The target is an RNA-binding S4 domain-containing protein from Bacillota.

Target sequence: MKITIRPPFIKLDALLKFAGAAETGGQAKELVAAGKVTVNGEICTMRGKKIFPGDVVTAGDSEIEVV

Starting binder sequence: SMRKKAEREVDKFLERVIEKYEEEEAFEEFMEAFMQIAPLAIDTLLEEIEELEGKGSEEEAEELIEEFIKDMEKDAEEIFEYYKREFEKRKAAQ

A model of the two together, with the target as the first chain:
Amino acid sequence: MKITIRPPFIKLDALLKFAGAAETGGQAKELVAAGKVTVNGEICTMRGKKIFPGDVVTAGDSEIEVV
Amino acid sequence: SMRKKAEREVDKFLERVIEKYEEEEAFEEFMEAFMQIAPLAIDTLLEEIEELEGKGSEEEAEELIEEFIKDMEKDAEEIFEYYKREFEKRKAAQ
């Protein structure tokens, strides 16, 4: 799916909630801490990772292209 | 409660952000972008604070509030610098 953000960035955990890949902050935190989230193909365990337009995030079966 | 403390600290922080940037030419665009991010981040903080308080982890909750404020301050600075540069680009193109 494609998610549009207002520049310059959004944080990873907020993106997961905004995209519906997580219903709560706690769920987003657990997904990230468990290593179930990738940013540009690399596992990311930093829930505060800055996500910029052009980044691709995966969480479970969801693929999120940030624009 | 720790939730009320977090709300107070966040309110103080938001007031400081406004005071710091309100005279800047890029302020309105900066605030629009910052307020796109800040409510989502604040909701996440409050959820985490309630979880920690439910476990009796008041010290961890205080540390989380402090860390959140520091991180949001850095975010505000980065967002502001982005819109300051955008404003300067428009000025230079005139």
């Amino acid at each position: 799916m494609k998610i549009t953000i207002r520049p310059p960035f959004i944080k990873l955990d907020a993106l997961l909630k905004f995209a519906g890949a997580a219903e709560t902050g706690g769920q987003a935190k657990e997904l990230v801490a468990a290593g179930k989230v990738t940013v540009n193909g690399e596992i990311c365990t930093m829930r505060g990772k800055k996500i910029f337009p052009g980044d691709v995030v995966t969480a479970g079966d969801s693929e999120i292209e940030v624009v | 409660s720790m939730r009320k403390k977090a709300e107070r600290e966040v309110d103080k922080f938001l007031e400081r952000v406004i005071e710091k940037y309100e005279e800047e030419e890029a302020f309105e665009e900066f605030m629009e972008a910052f307020m796109q991010i800040a409510p989502l981040a604040i909701d996440t903080l409050l959820e985490e604070i309630e979880e920690l308080e439910g476990k009796g982890s008041e010290e961890e909750a205080e540390e989380l509030i402090e860390e959140f404020i520091k991180d949001m301050e850095k975010d505000a600075e980065e967002i502001f610098e982005y819109y300051k540069r955008e404003f300067e680009k428009r000025k230079a193109a005139q």

Every structure and every effect on binding described here is a computational prediction, not a measurement.

The first variant is E32D + A33E + D75Y, and its predicted binding looks like a step backward. In the starting binder, E32 and A33 on helix 2 rest against target R6, with E32 forming a salt bridge. On helix 3, D75 touches target F9 and pairs with target K11. The variant cannot be placed reliably on the target, so no single mutation can be blamed.

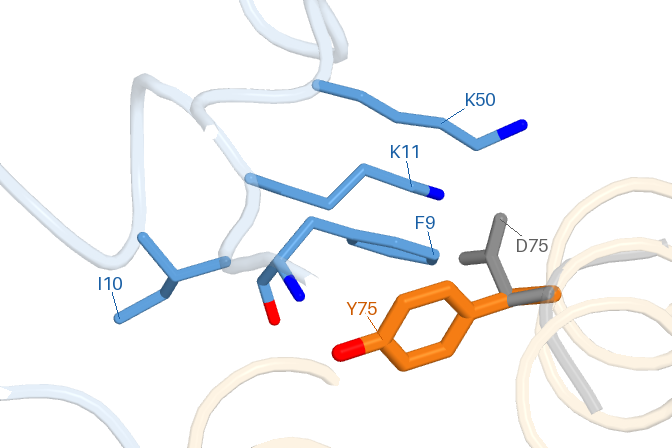
D75Y is overlaid on the earlier design's pose, with the old side chain in gray, the new one in orange and target F9, I10, K11 and K50 in blue. The close-ups each come from a single predicted structure, whose polar contacts are dashed; some don't hold up in repeat predictions, and the text doesn't count them.

The E32S change seems to do nothing for predicted binding. Serine still touches target R6 but loses the salt bridge, while binder T44 gains a hydrogen bond to target K17 and binder E47 meets target T24. Either the bridge matters little or these contacts make up for it.

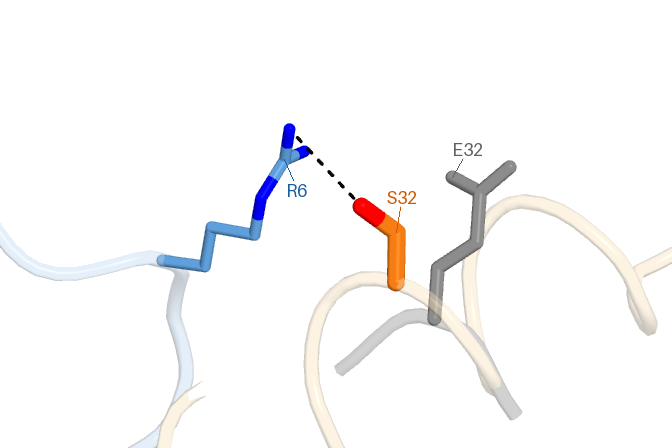
E32S is shown beside target R6.

E47G likely leaves modelled complex formation unaffected. The glutamate, on helix 2, hydrogen-bonds to the backbone of target G25, whereas glycine makes no lasting contact. That bond appears dispensable in the starting design.

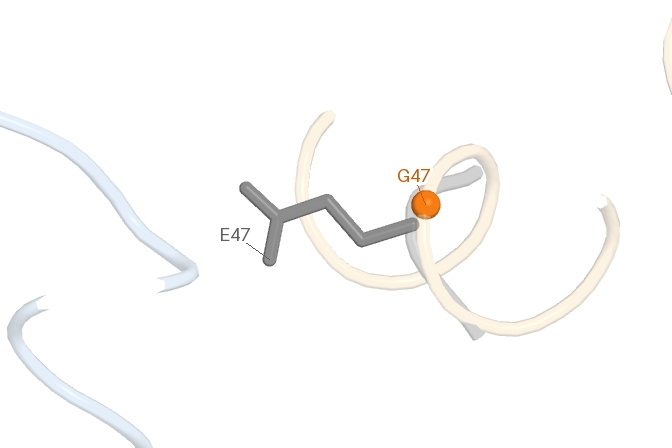
E47G is shown with the old binder laid onto the new pose and no target residue close enough to draw.

With Y82W included, the binder is expected to track the best design so far closely. Tryptophan lies against target P7 and P8 just as this helix 3 tyrosine does. Aromatic faces sit well on proline rings, but a larger face seems to add nothing.

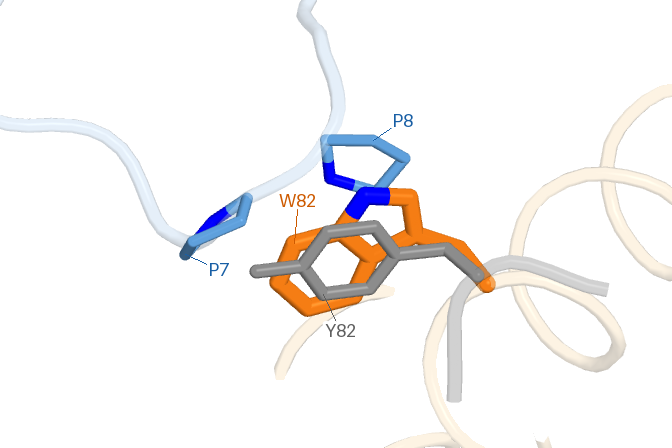
Y82W is shown with target P7 and P8.

The Y82F mutant looks like a wash in the prediction. Phenylalanine keeps the contacts with target P7 and P8, suggesting that the tyrosine hydroxyl contributes little.

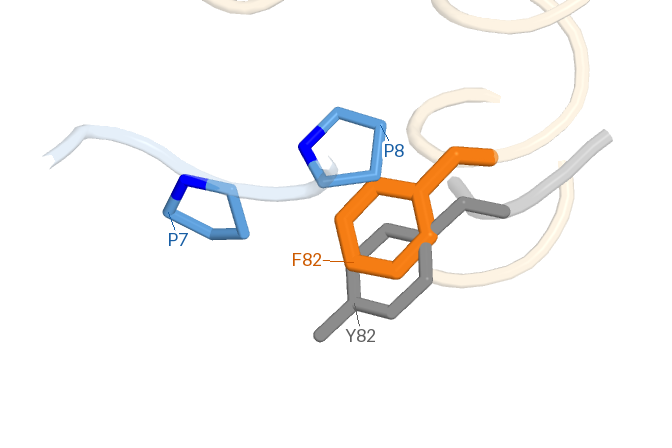
Y82F appears next to target P7 and P8.

The Y82M change seems to make no real difference to computed binding. Methionine touches target P8 but not P7, and binder Y83 loses its hydrogen bond to the P7 backbone. Meanwhile, binder A33 and I37 reach target P7 and binder Q36 reaches target F18, which may compensate.

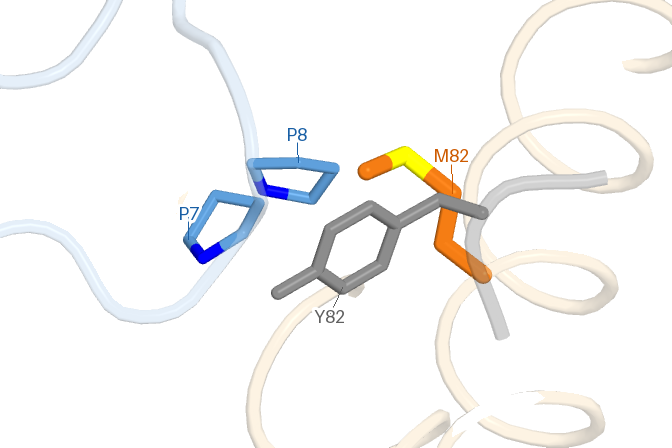
Y82M is drawn alongside target P7 and P8.

E81K is predicted to leave complex formation much as it is. Neither side chain at this helix 3 position keeps in contact with the target, which probably explains why reversing the charge is tolerated.

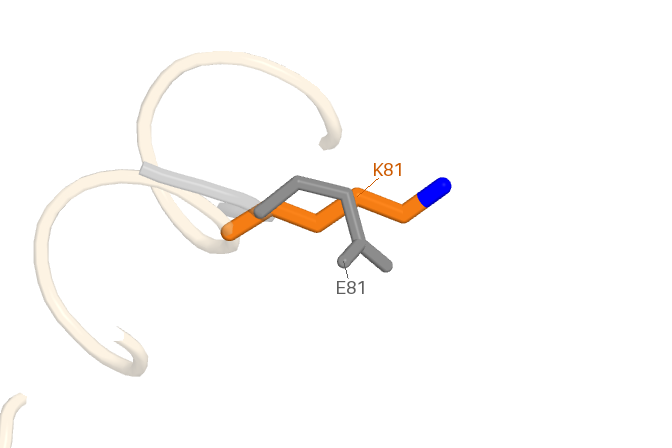
E81K is shown with no target residue near enough to draw.

With Q36L + E47G + E78R, the binder is expected to underperform the best design so far. Originally, Q36 and E47 hydrogen-bond to the target backbone at R6 and G25, respectively, while E78 lies against target F9 and forms a salt bridge with target K50. No dependable bound arrangement emerges for the variant. Because E47G alone is tolerated, suspicion falls on leucine's inability to make side-chain hydrogen bonds, on arginine's positive charge near K50, or on the combination.

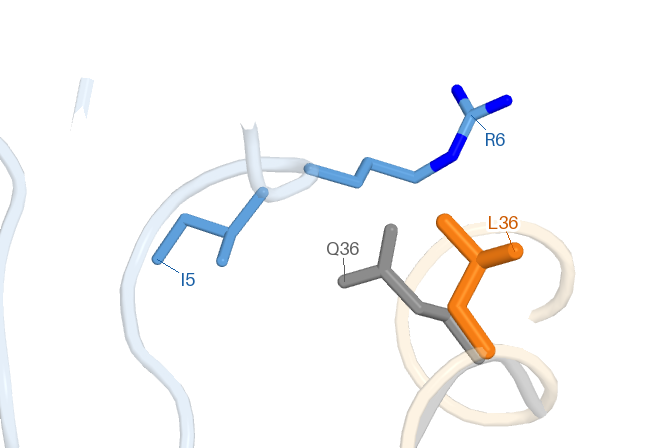
Q36L is overlaid on the earlier design's pose near target I5 and R6.

The E32A + L40R + E47R mutant looks like a setback for predicted binding. It replaces the side chains that meet target R6, A14 and G25, respectively, and its position on the target is uncertain. Adding positive charge against a surface rich in lysine and arginine is a plausible cause, as is crowding at A14, but the effects cannot be separated.

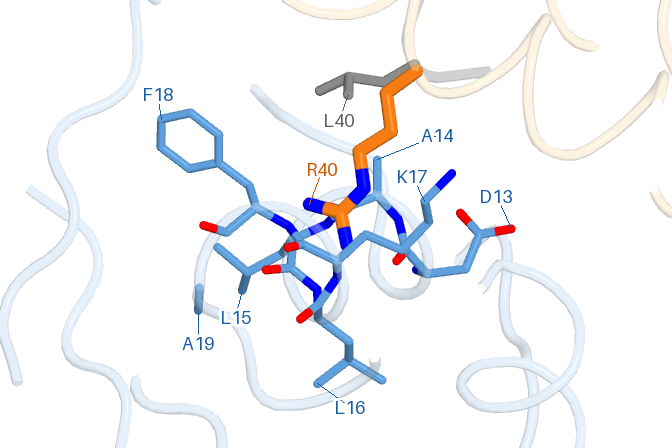
L40R is overlaid on the earlier design's pose beside target residues D13 through A19.

The Q36D + E48Y + Y83A change seems to hurt modelled binding. In the starting design, Q36 and Y83 hydrogen-bond to the target backbone at R6 and P7, and E48 forms a salt bridge with target R47. These links may all suffer, although the variant yields no trustworthy complex in which to check.

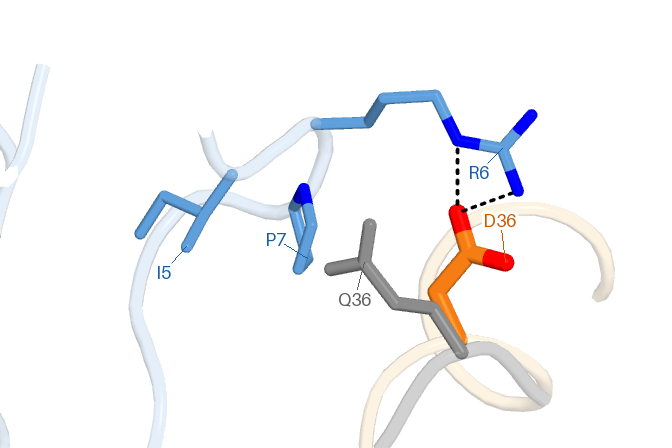
Q36D is shown with target I5, R6 and P7.

D43E + E51I + Y83N likely has little net effect on computed complex formation. On helix 2, D43 only grazes target K17, whereas glutamate forms a salt bridge with it, and position 51 has no lasting contact either way. N83 gives up tyrosine's hydrogen bond to the target P7 backbone and merely brushes P7 and P8. A gain and a loss may be cancelling.

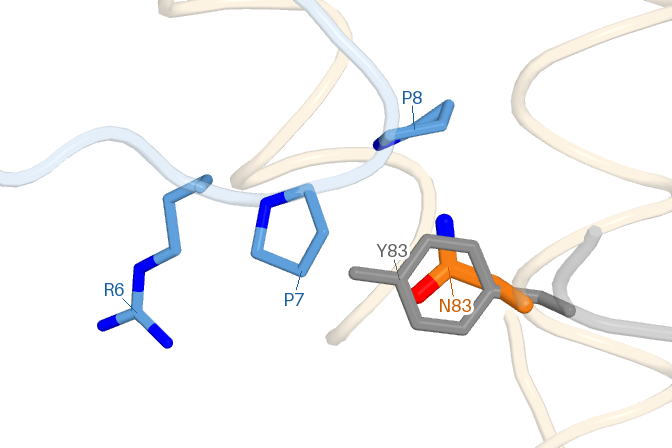
Y83N is shown near target R6, P7 and P8.

Carrying E32D, the binder is predicted to keep pace with the best design so far. The shorter acid preserves both the packing and the salt bridge with target R6. This suggests that the first variant's decline involves A33E, D75Y or the combination, rather than E32D alone.

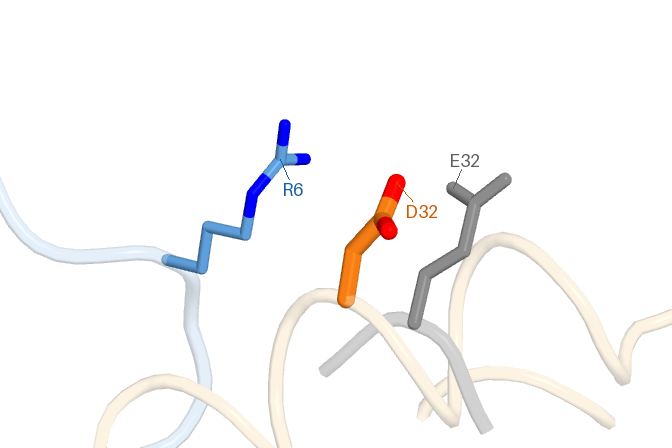
E32D appears beside target R6.

The I37L mutant looks like an even trade in the prediction. This helix 2 side chain shifts its contact from target I10 to F9, exchanging one hydrophobic partner for another. The starting sequence remains the best design so far.

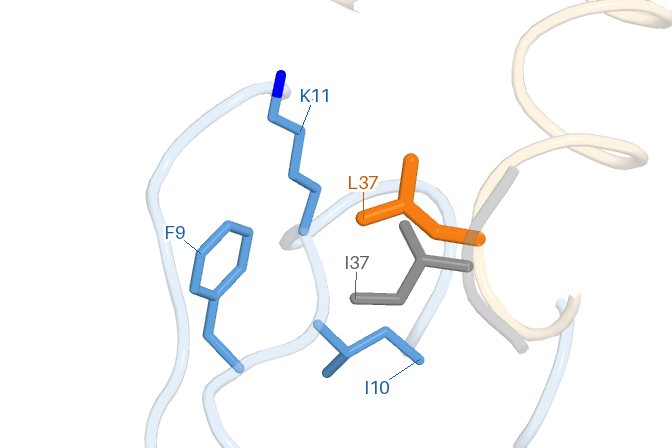
I37L is shown with target F9, I10 and K11.

The I79Y change seems to help predicted binding greatly. On helix 3, tyrosine keeps isoleucine's contacts with target P8 and F9 and adds a hydrogen bond to the F9 backbone. Elsewhere, binder T44 and the backbone of binder L40 gain hydrogen bonds to target K17. A ring tipped with a hydroxyl can both cover a loop's nonpolar side chains and satisfy its exposed backbone, which may seat the whole binder better. I79Y is carried forward.

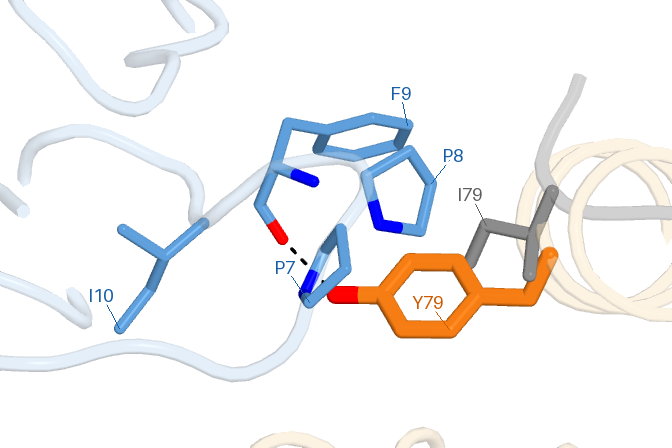
I79Y is shown with target P7, P8, F9 and I10.

E47R is predicted to disfavor complex formation strongly. In the best design so far, E47 hydrogen-bonds to the backbone of target G26, while arginine loses that bond and leans on target T24. Target G25 and G26 begin a helix, where free backbone NH groups generally welcome a negative charge. Since glycine is tolerated at position 47 in the starting design, arginine's charge or bulk may matter more than the lost bond.

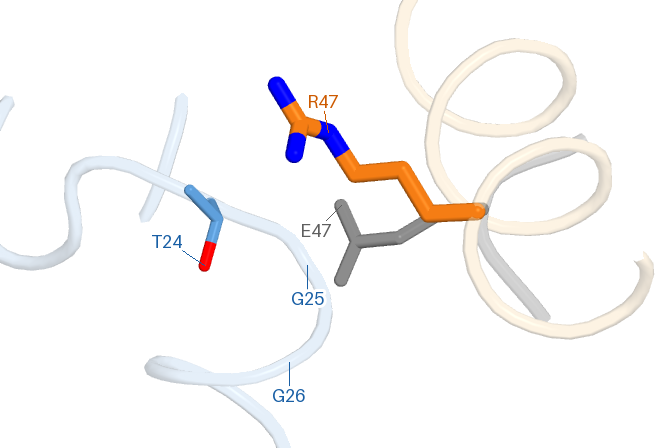
E47R is drawn beside target T24, G25 and G26.

The L40I mutant looks like an improvement in predicted binding. Both side chains sit against A14, K17 and F18 on a target helix, and the hydrogen bond from this residue's backbone to K17 actually disappears. Isoleucine's branching may fit the surface better, but the contacts do not explain the gain. L40I joins I79Y in the best design so far.

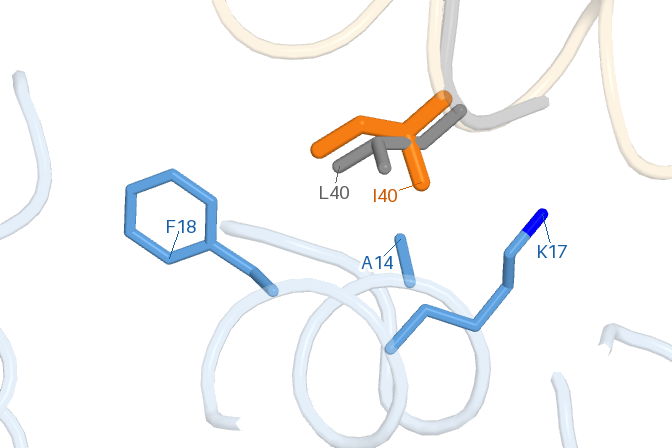
L40I is shown with target A14, K17 and F18.

The D43E change seems to weaken computed binding. By now D43 already forms a salt bridge with target K17, and glutamate simply keeps it. Unlike in the earlier variant containing D43E, the extra length buys no new bridge and may only add flexibility. The aspartate stays.

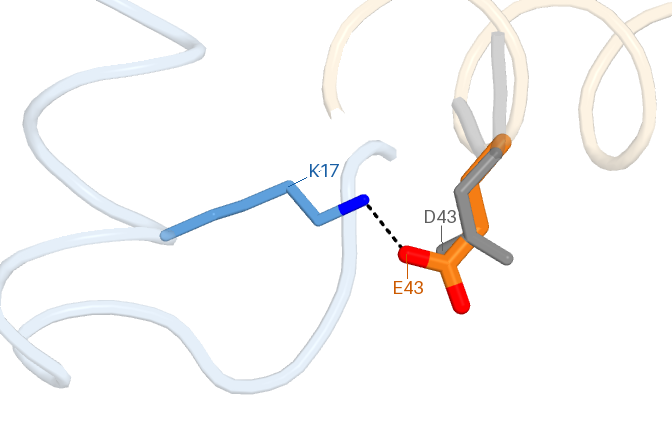
D43E appears next to target K17.

I37Y + A41Q + D75Q likely favors complex formation, according to the prediction. Where I37 touches only target I10, tyrosine reaches I5, I10 and F18 and hydrogen-bonds to the R6 backbone. Q41 skims target K11 and A14, where alanine has no lasting contact, and Q75 stays against target F9 but gives up the salt bridge to K11. Binder Q36 also gains contact with target F18, and binder E48 a salt bridge with target K29. Y37 is a tempting explanation, but no variant isolates it. All three mutations are carried forward.

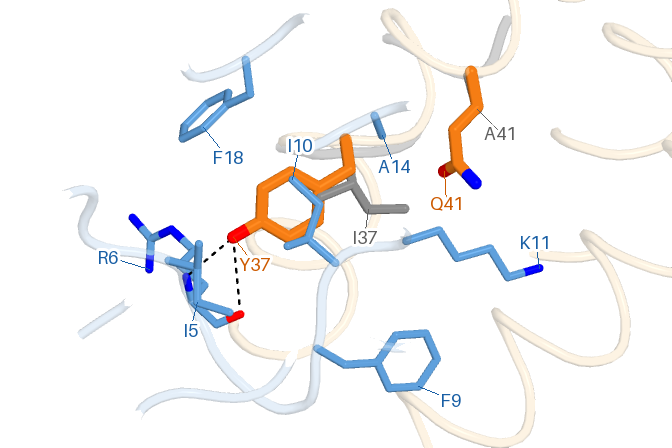
I37Y and A41Q are shown among target I5, R6, F9, I10, K11, A14 and F18.

With E22G added, the binder is expected to perform about as well as the best design so far. This binder loop position makes no sustained contact with the target as either glutamate or glycine, and the mutation is not kept.

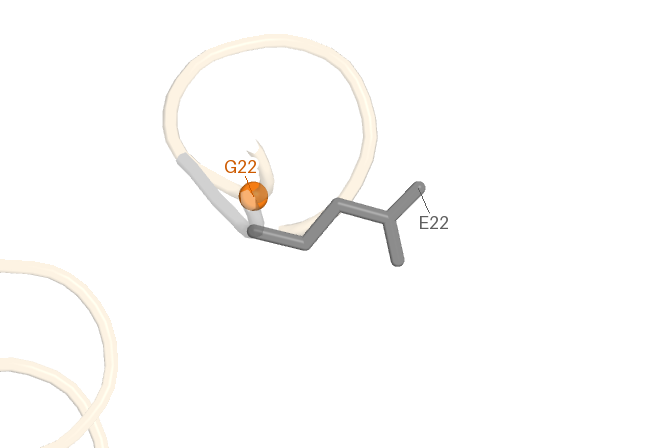
E22G is shown with no target residue close enough to include.

The best design overall carries I37Y + L40I + A41Q + D75Q + I79Y. Its interface is modelled with confidence, and it is predicted to bind far better than the starting design.

Final binder sequence: SMRKKAEREVDKFLERVIEKYEEEEAFEEFMEAFMQYAPIQIDTLLEEIEELEGKGSEEEAEELIEEFIKDMEKQAEEYFEYYKREFEKRKAAQ

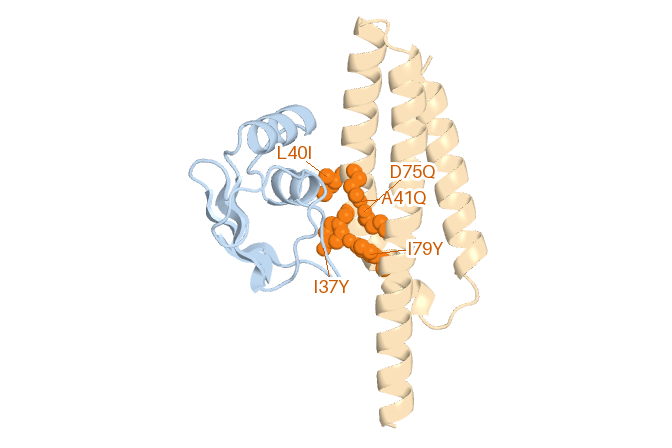
The whole final complex is shown with the target in pale blue, the binder in pale orange and the side chains that differ from the start as orange spheres.

Against this target, the predictions favor a binder that combines nonpolar packing with hydrogen bonds to the backbone of the target loop from I5 to I10. Tyrosine suits that job. Binder Y79, bonded to target F9, has the clearest support, while Y37 and Y83 bond to target R6 and P7 without their separate contributions being established. Beside them, isoleucine is preferred to leucine at binder position 40, against target A14, K17 and F18. Binder position 82, by the target's prolines, is more forgiving and accepts tyrosine, tryptophan, phenylalanine or methionine.

Around this core, the favored design sets acidic side chains against the target's basic ones: binder E32 with R6, D43 with K17, E48 with K29 and R47, and E78 with K50. Binder E47 caps the target helix at G25 and G26, and binder T44 hydrogen-bonds to target K17. Not every salt bridge appears necessary, since serine is tolerated at position 32 and the best design has glutamine at 75.

The predictions argue most clearly against arginine at binder position 47, and also against lengthening D43 once it already pairs with target K17. They counsel caution in replacing several polar interface residues at once, including with positively charged ones, and show no benefit from the mutations tried at binder positions 22 and 81, which do not engage the target.